User: Which surface of the DUF4268 domain-containing protein from Chloroflexota does this 81-residue minibinder cover?

Target: MSHQKHPGIYLIVDFDWPRPFDTEVGKKARVLHETVKNQKWIREAVAGSGGLGNGPGSVWTFWLKDYAALDRLLHDKTDDVSNAYVDFFSSLPKVVEKIREEVVFN

Starting binder: IRPYRGLVLRVLDFVEPDATPEEIRDNVVAGIRTKLRGDDSPEAREALREMERFAERLKEAAAGAPPEDRIAVARRLTAAQ

Here is the predicted structure of the unmutated complex.
Amino acid sequence: MSHQKHPGIYLIVDFDWPRPFDTEVGKKARVLHETVKNQKWIREAVAGSGGLGNGPGSVWTFWLKDYAALDRLLHDKTDDVSNAYVDFFSSLPKVVEKIREEVVFN
Amino acid sequence: IRPYRGLVLRVLDFVEPDATPEEIRDNVVAGIRTKLRGDDSPEAREALREMERFAERLKEAAAGAPPEDRIAVARRLTAAQ
């Protein structure tokens, strides 16, 4: 069994876009997307928008292997992904970060 | 470190079996920093310092054990608190 299959940590970020839409914020989202997809230390990142249900209308979910990877994403000022993360989410009117531990069904 | 014992045990559940002693320490510190995210009180700062010292003890204990036993040693030391 590979190390990538060990249960990990989800960082789930619910957010709203600015109203009216700000193209500079959109550029920051693109930078985050491009930066994350090139990083092997993030298992996966997926974004969604425009769904149904209560709360902010958009979500970005990051799947990380352990708490050290989560801390790197949230706090490592020398990391390109971490800088893109902070730059994008600090530009938004509403952001809710949630941390969930992966449940494995056997 | 007693208020954080349960959190440390949960953090250790997500450390890979082949983690180095340094990775064990770093994961434990990361878990505490995450728990205290946004809390700038003197009490939170002191708790973080105490837990950083404890994480260093976990690293040292793990370094003294065979690789296959490192996480078990860290768990045992944590549970004894």

Advisor: It covers the target's helix from Y67 to H75, the loop residues K65 and D66 before it, the segment around P7 to I9, and a strand bearing E97 and E101. All structures and outcomes here are a model's predictions, plausible but untested by experiment. Each round mutates the template, meaning the best design so far.

User: If the binder carries R33E, does binding get stronger?

Advisor: No, it is predicted to weaken sharply. The binder's R33, in helix 2, forms a salt bridge with target D71 and rests against H75. With glutamate, the binder cannot be placed reliably, plausibly because like charges now face each other.

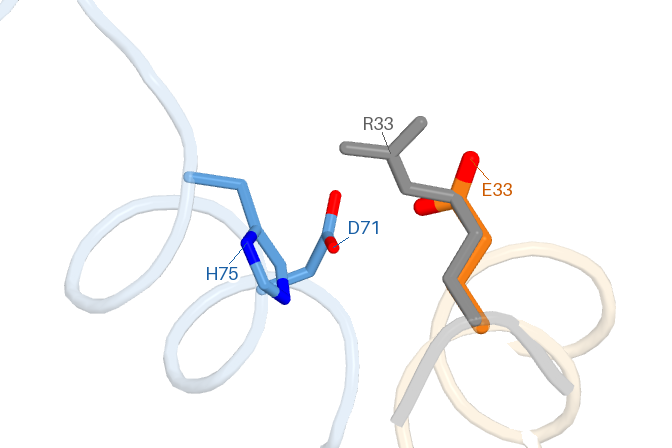
R33E near target D71 and H75, with the old side chain gray, the new one orange and target residues blue. Here and below, any dashes link polar atoms that lie close in one sampled model; the text follows the consensus of the predictions, so the two can differ.

User: Is A30I+T34R a weaker or stronger partner?

Advisor: Much weaker, the model suggests. In helix 2, A30 sits against target Y67 and D71, while T34 grazes L70 and I99. The variant has no dependable bound arrangement. Larger side chains may crowd the target helix, but either mutation could be responsible.

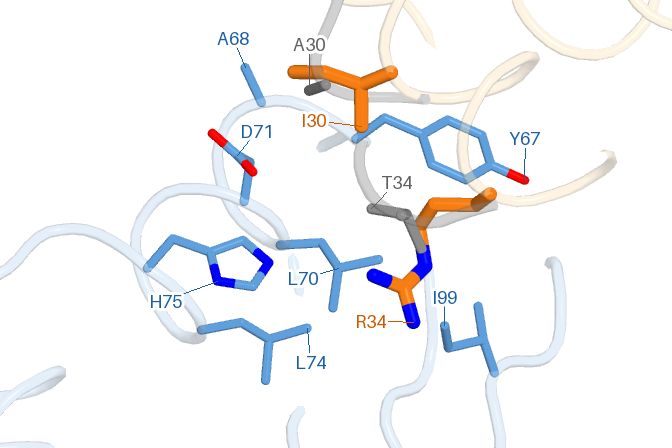
A30I+T34R with target Y67, A68, L70, D71, L74, H75 and I99.

User: Which direction does binding move with L7F+T78V?

Advisor: Upward in the prediction, so this becomes the template. In helix 1, L7 has no lasting target contact, whereas F7 meets target Y67. Position 78, in helix 4, stays off the interface, and binder E16 loses its salt bridge to target K65. Aromatic packing is a plausible explanation, though neither mutation is tested alone.

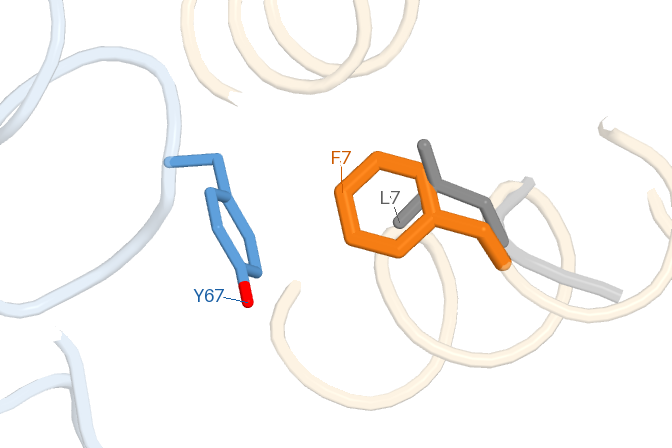
L7F with target Y67.

User: Does A79R give the target a stronger partner than the template?

Advisor: No, an equivalent one is predicted, and the template stays. Neither alanine nor arginine at this helix 4 position holds a contact with the target.

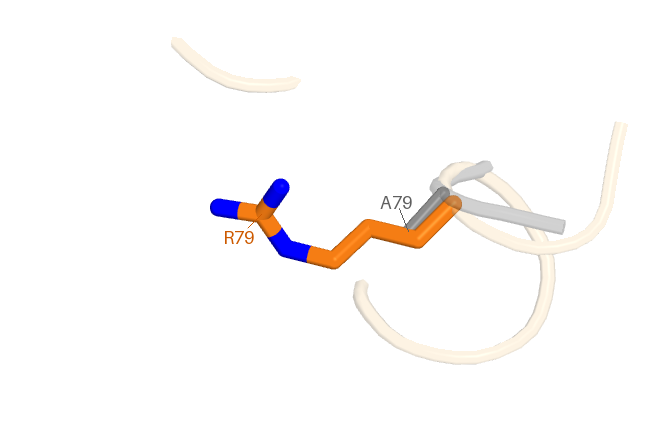
A79R, with no target residue close enough to draw.

User: Would N27R+T34F strengthen binding?

Advisor: No, modelled binding falls steeply. N27, in helix 2, hydrogen-bonds to target D66 and the backbone of Y67 and A68, while T34 only skims the target. The variant cannot be positioned with confidence. Arginine may be too long to reproduce asparagine's bonds, but its effect is inseparable from the phenylalanine's.

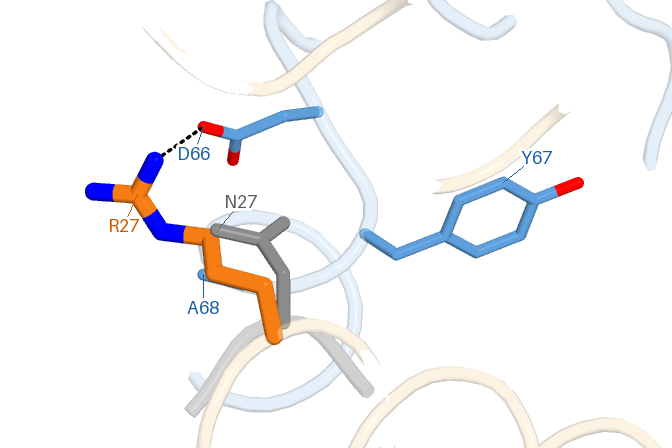
N27R with target D66, Y67 and A68.

User: Does V15L make a weaker or stronger partner?

Advisor: Far weaker, by prediction. This loop residue trades a faint touch on target H6 for one on D66. Elsewhere, binder F14 gains contact with target Y67, and binder T34 with target L70, so the contacts do not explain the drop.

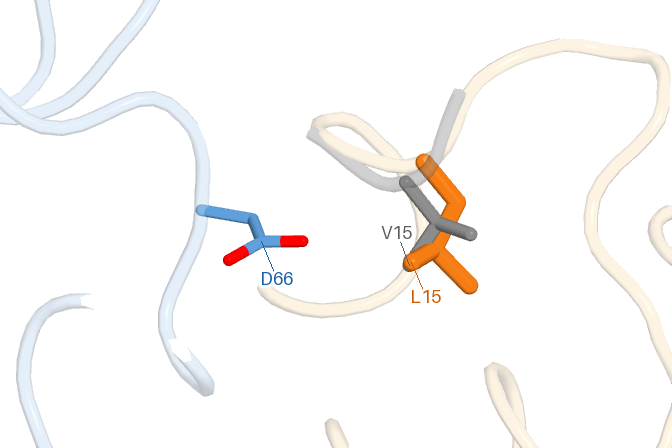
V15L with target D66.

User: Which way does binding go with F14L?

Advisor: Up, the model predicts, and the template takes it. At the end of helix 1, F14 lies against target P7, G8, I9, D66 and E101. Leucine keeps G8, I9 and D66, adds Y67, and makes a backbone hydrogen bond to H6. Binder V15 also gains a backbone bond to that histidine, and binder R10 settles against target E101. The smaller side chain may let this whole segment seat better.

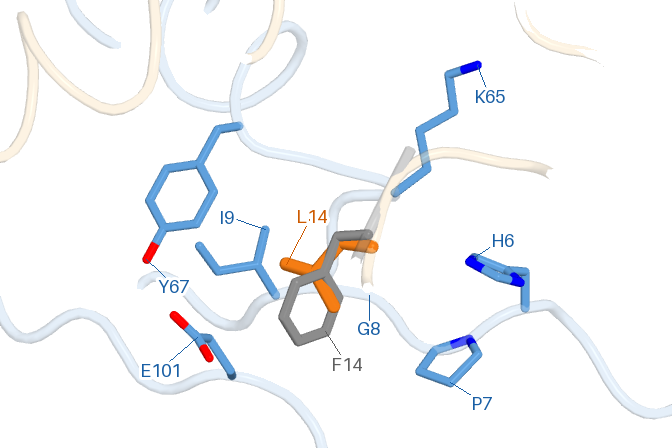
F14L with target H6, P7, G8, I9, K65, Y67 and E101.

User: Does V15I offer a stronger partner than this template?

Advisor: No, a weaker one is expected. The backbone bond to target H6 survives, so the contacts leave the cost of the extra carbon unexplained.

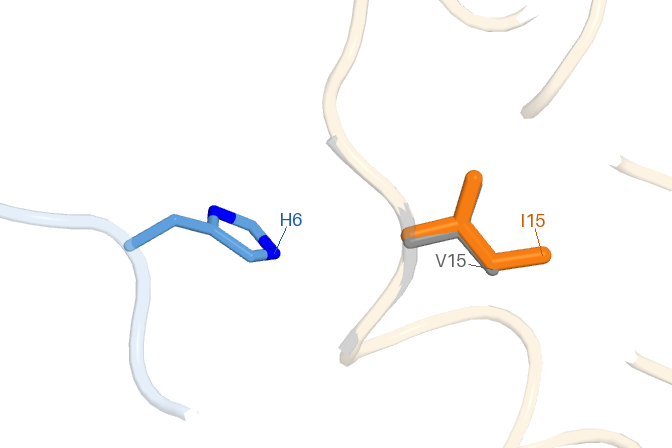
V15I with target H6.

User: If the binder carries R10H, does it bind more tightly?

Advisor: No, predicted binding is much weaker. R10, in helix 1, forms a salt bridge with target E101, which histidine hardly reaches. Binder R33 also loses contact with target H75. Shorter and mostly neutral, histidine probably cannot replace the charge pair.

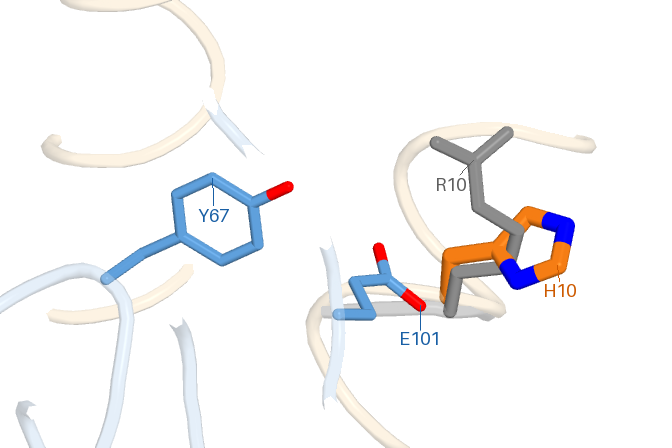
R10H with target Y67 and E101.

User: Is the R57Q variant weaker or stronger?

Advisor: Neither, as modelled, so it is not kept. This helix 3 position has no persistent target contact with either side chain.

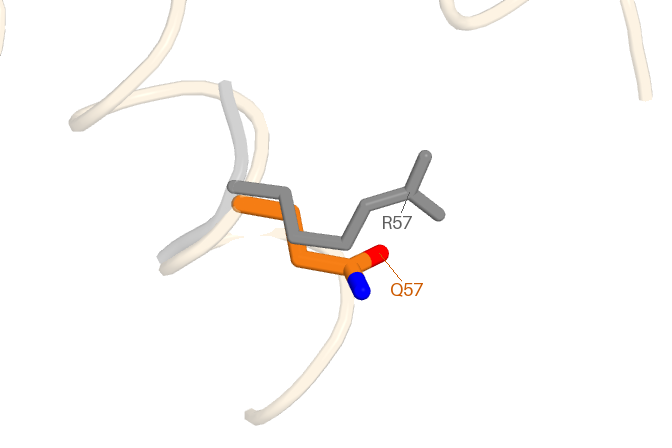
R57Q, with no target residue near enough to show.

User: Where does binding move with T34I?

Advisor: Upward, by prediction, and it joins the template. T34 now touches target Y67, and isoleucine extends that contact to L70 and D71, although binder R33 lets go of target H75. Isoleucine keeps threonine's branched shape but is larger and nonpolar, which likely suits the tyrosine and leucine surface.

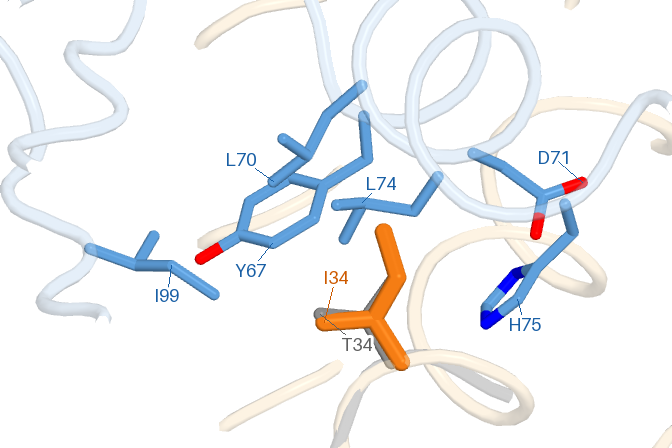
T34I with target Y67, L70, D71, L74, H75 and I99.

User: Does V11I give the target a stronger partner?

Advisor: No, computed binding is about equal, and valine stays. Both side chains reach from helix 1 to target Y67, and the added carbon finds no new partner.

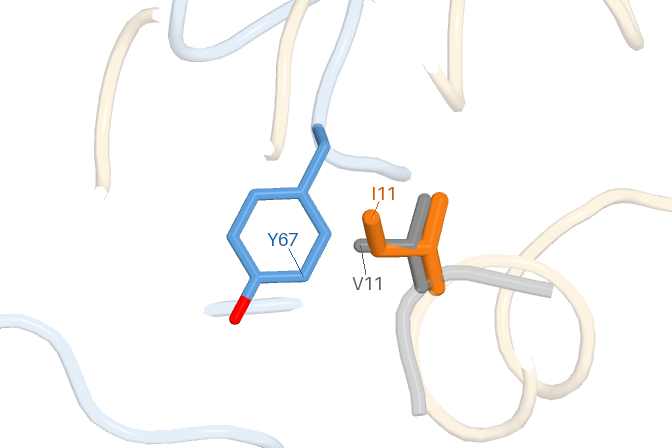
V11I with target Y67.

User: Would binding strengthen with L14I+A30K?

Advisor: No, it is expected to weaken greatly. Position 14 keeps its bond to target H6 and gains E101, but loses P7 and G8, both touched by leucine in this template. Position 30 loses target Y67. Binder N27 and R37 lose packing against target A68 and L74, respectively. New contacts, a salt bridge from binder E16 to target R43 and binder P17 against target H6, apparently do not compensate. The blame cannot be divided between the mutations.

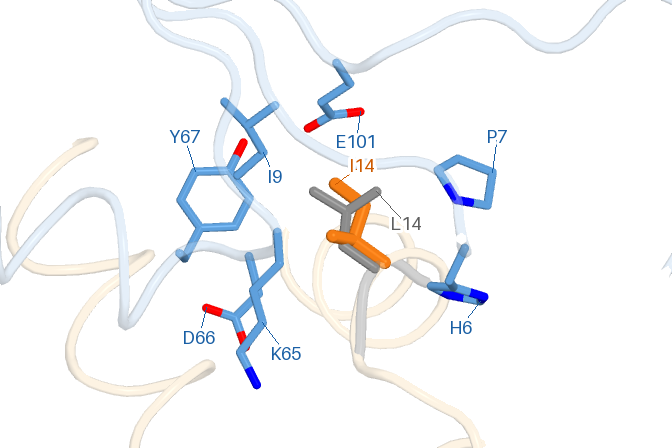
L14I with target H6, P7, I9, K65, D66, Y67 and E101.

User: Is A30Y a weaker or stronger partner?

Advisor: Much weaker, in the model. Alanine fits against target Y67, A68 and D71. Tyrosine loses Y67, and binder N27 no longer rests against target A68. The ring probably props the helices apart where a methyl group lets them approach closely.

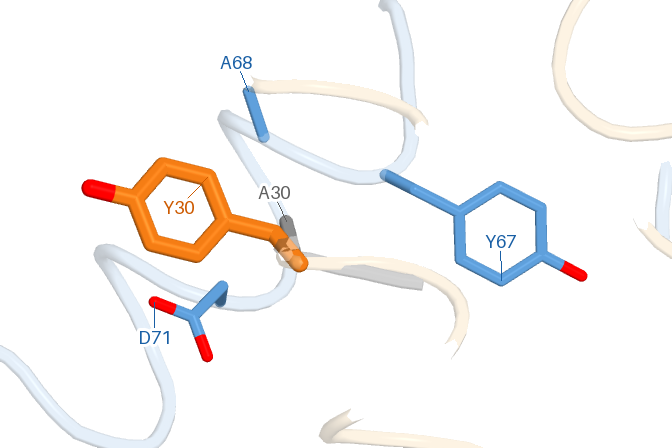
A30Y with target Y67, A68 and D71.

User: Which direction does V15S take binding?

Advisor: Steeply downward, by prediction. The backbone bond to target H6 remains, but binder L14 gives up target G8 and D66 while gaining E101, and binder N27 loses its bond to the target's Y67 backbone. Since leucine and isoleucine also fare poorly, valine's particular size and shape may help position this loop.

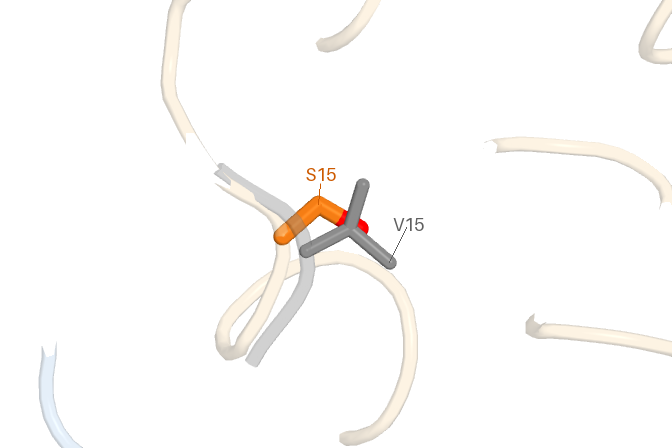
V15S, with no target residue within drawing range.

User: Does F7D+A30K make a stronger partner than the template?

Advisor: No, a far weaker one is predicted. Both positions lose target Y67: aspartate makes no stable contact, and lysine retains only target A68 and D71. Uncovering the tyrosine likely hurts, though each mutation's share is unknown.

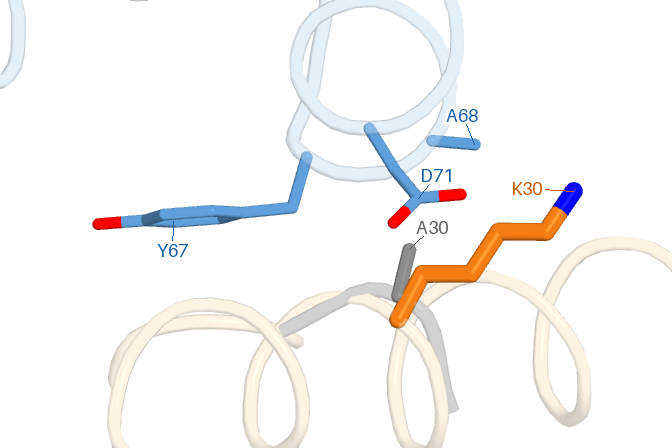
A30K with target Y67, A68 and D71.

User: If the binder carries E16M, does binding improve?

Advisor: No, modelled binding stays about the same, and so does the template. Either loop side chain leans on target H6, suggesting that this contact does not need a charge.

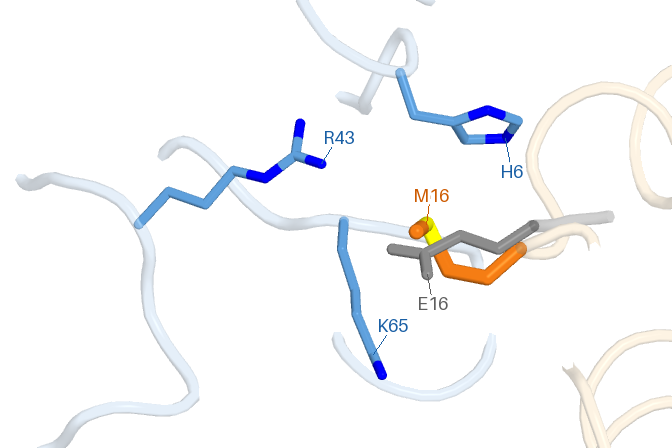
E16M with target H6, R43 and K65.

User: Is the R33K variant weaker or stronger?

Advisor: Neither, according to the prediction, so arginine remains. Lysine preserves both the packing and the salt bridge with target D71. Set beside R33E, this suggests that positive charge matters more than which residue supplies it.

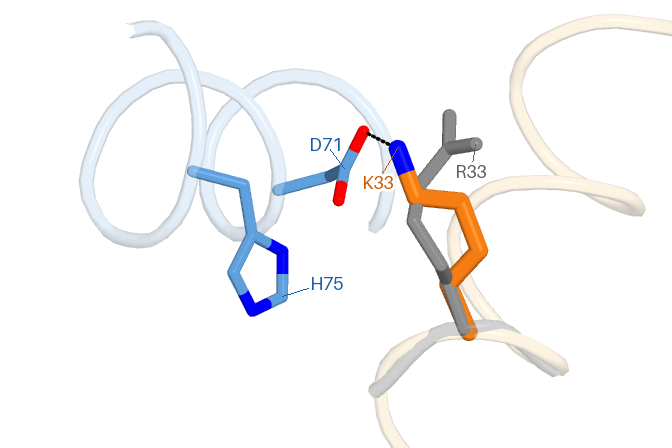
R33K with target D71 and H75.

User: Which design comes out best?

Advisor: The one carrying L7F+F14L+T34I+T78V, which is predicted to bind far better than the start and has a confidently modelled interface.

Final binder: IRPYRGFVLRVLDLVEPDATPEEIRDNVVAGIRIKLRGDDSPEAREALREMERFAERLKEAAAGAPPEDRIAVARRLVAAQ

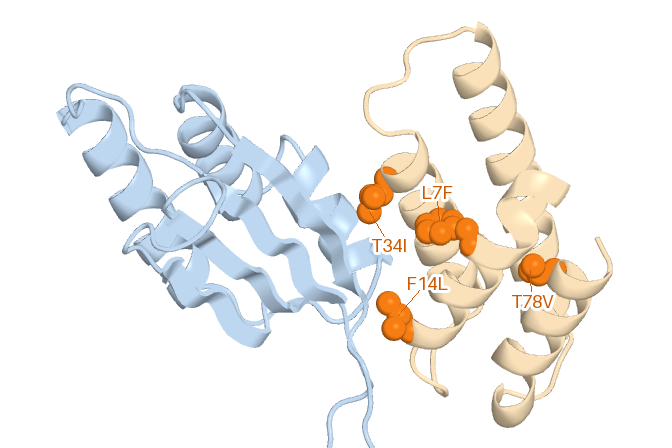
The whole final complex, with the target pale blue, the binder pale orange and the side chains of L7F+F14L+T34I+T78V as orange spheres.

User: What does this target want from a binder?

Advisor: The predictions favor a fitted nonpolar surround for target Y67, built from binder F7, V11, L14, A30 and I34. Size matters position by position: leucine is preferred to phenylalanine at 14, isoleucine to threonine at 34, and valine or isoleucine serves at 11. Position 30 is best kept small, as every variant enlarging it fares much worse.

Around that center, they favor positive side chains facing the target's acids: binder R10 at E101, and arginine or lysine at binder position 33 facing D71. Binder R37 pairs likewise with target E97, though it is never varied. Hydrogen bonds complete the interface, from binder N27 to target D66 through A68, and from the backbone of binder residues 13 to 15 to target H6, with valine preferred at 15.

The predictions argue against an acid at binder position 33, histidine at 10, bulk at 30, and leucine, isoleucine or serine at 15. Replacing binder F7 with aspartate or N27 with arginine also looks risky, although each appears only in a pair. The substitutions tried at 16, 57 and 79 are tolerated but bring no predicted gain.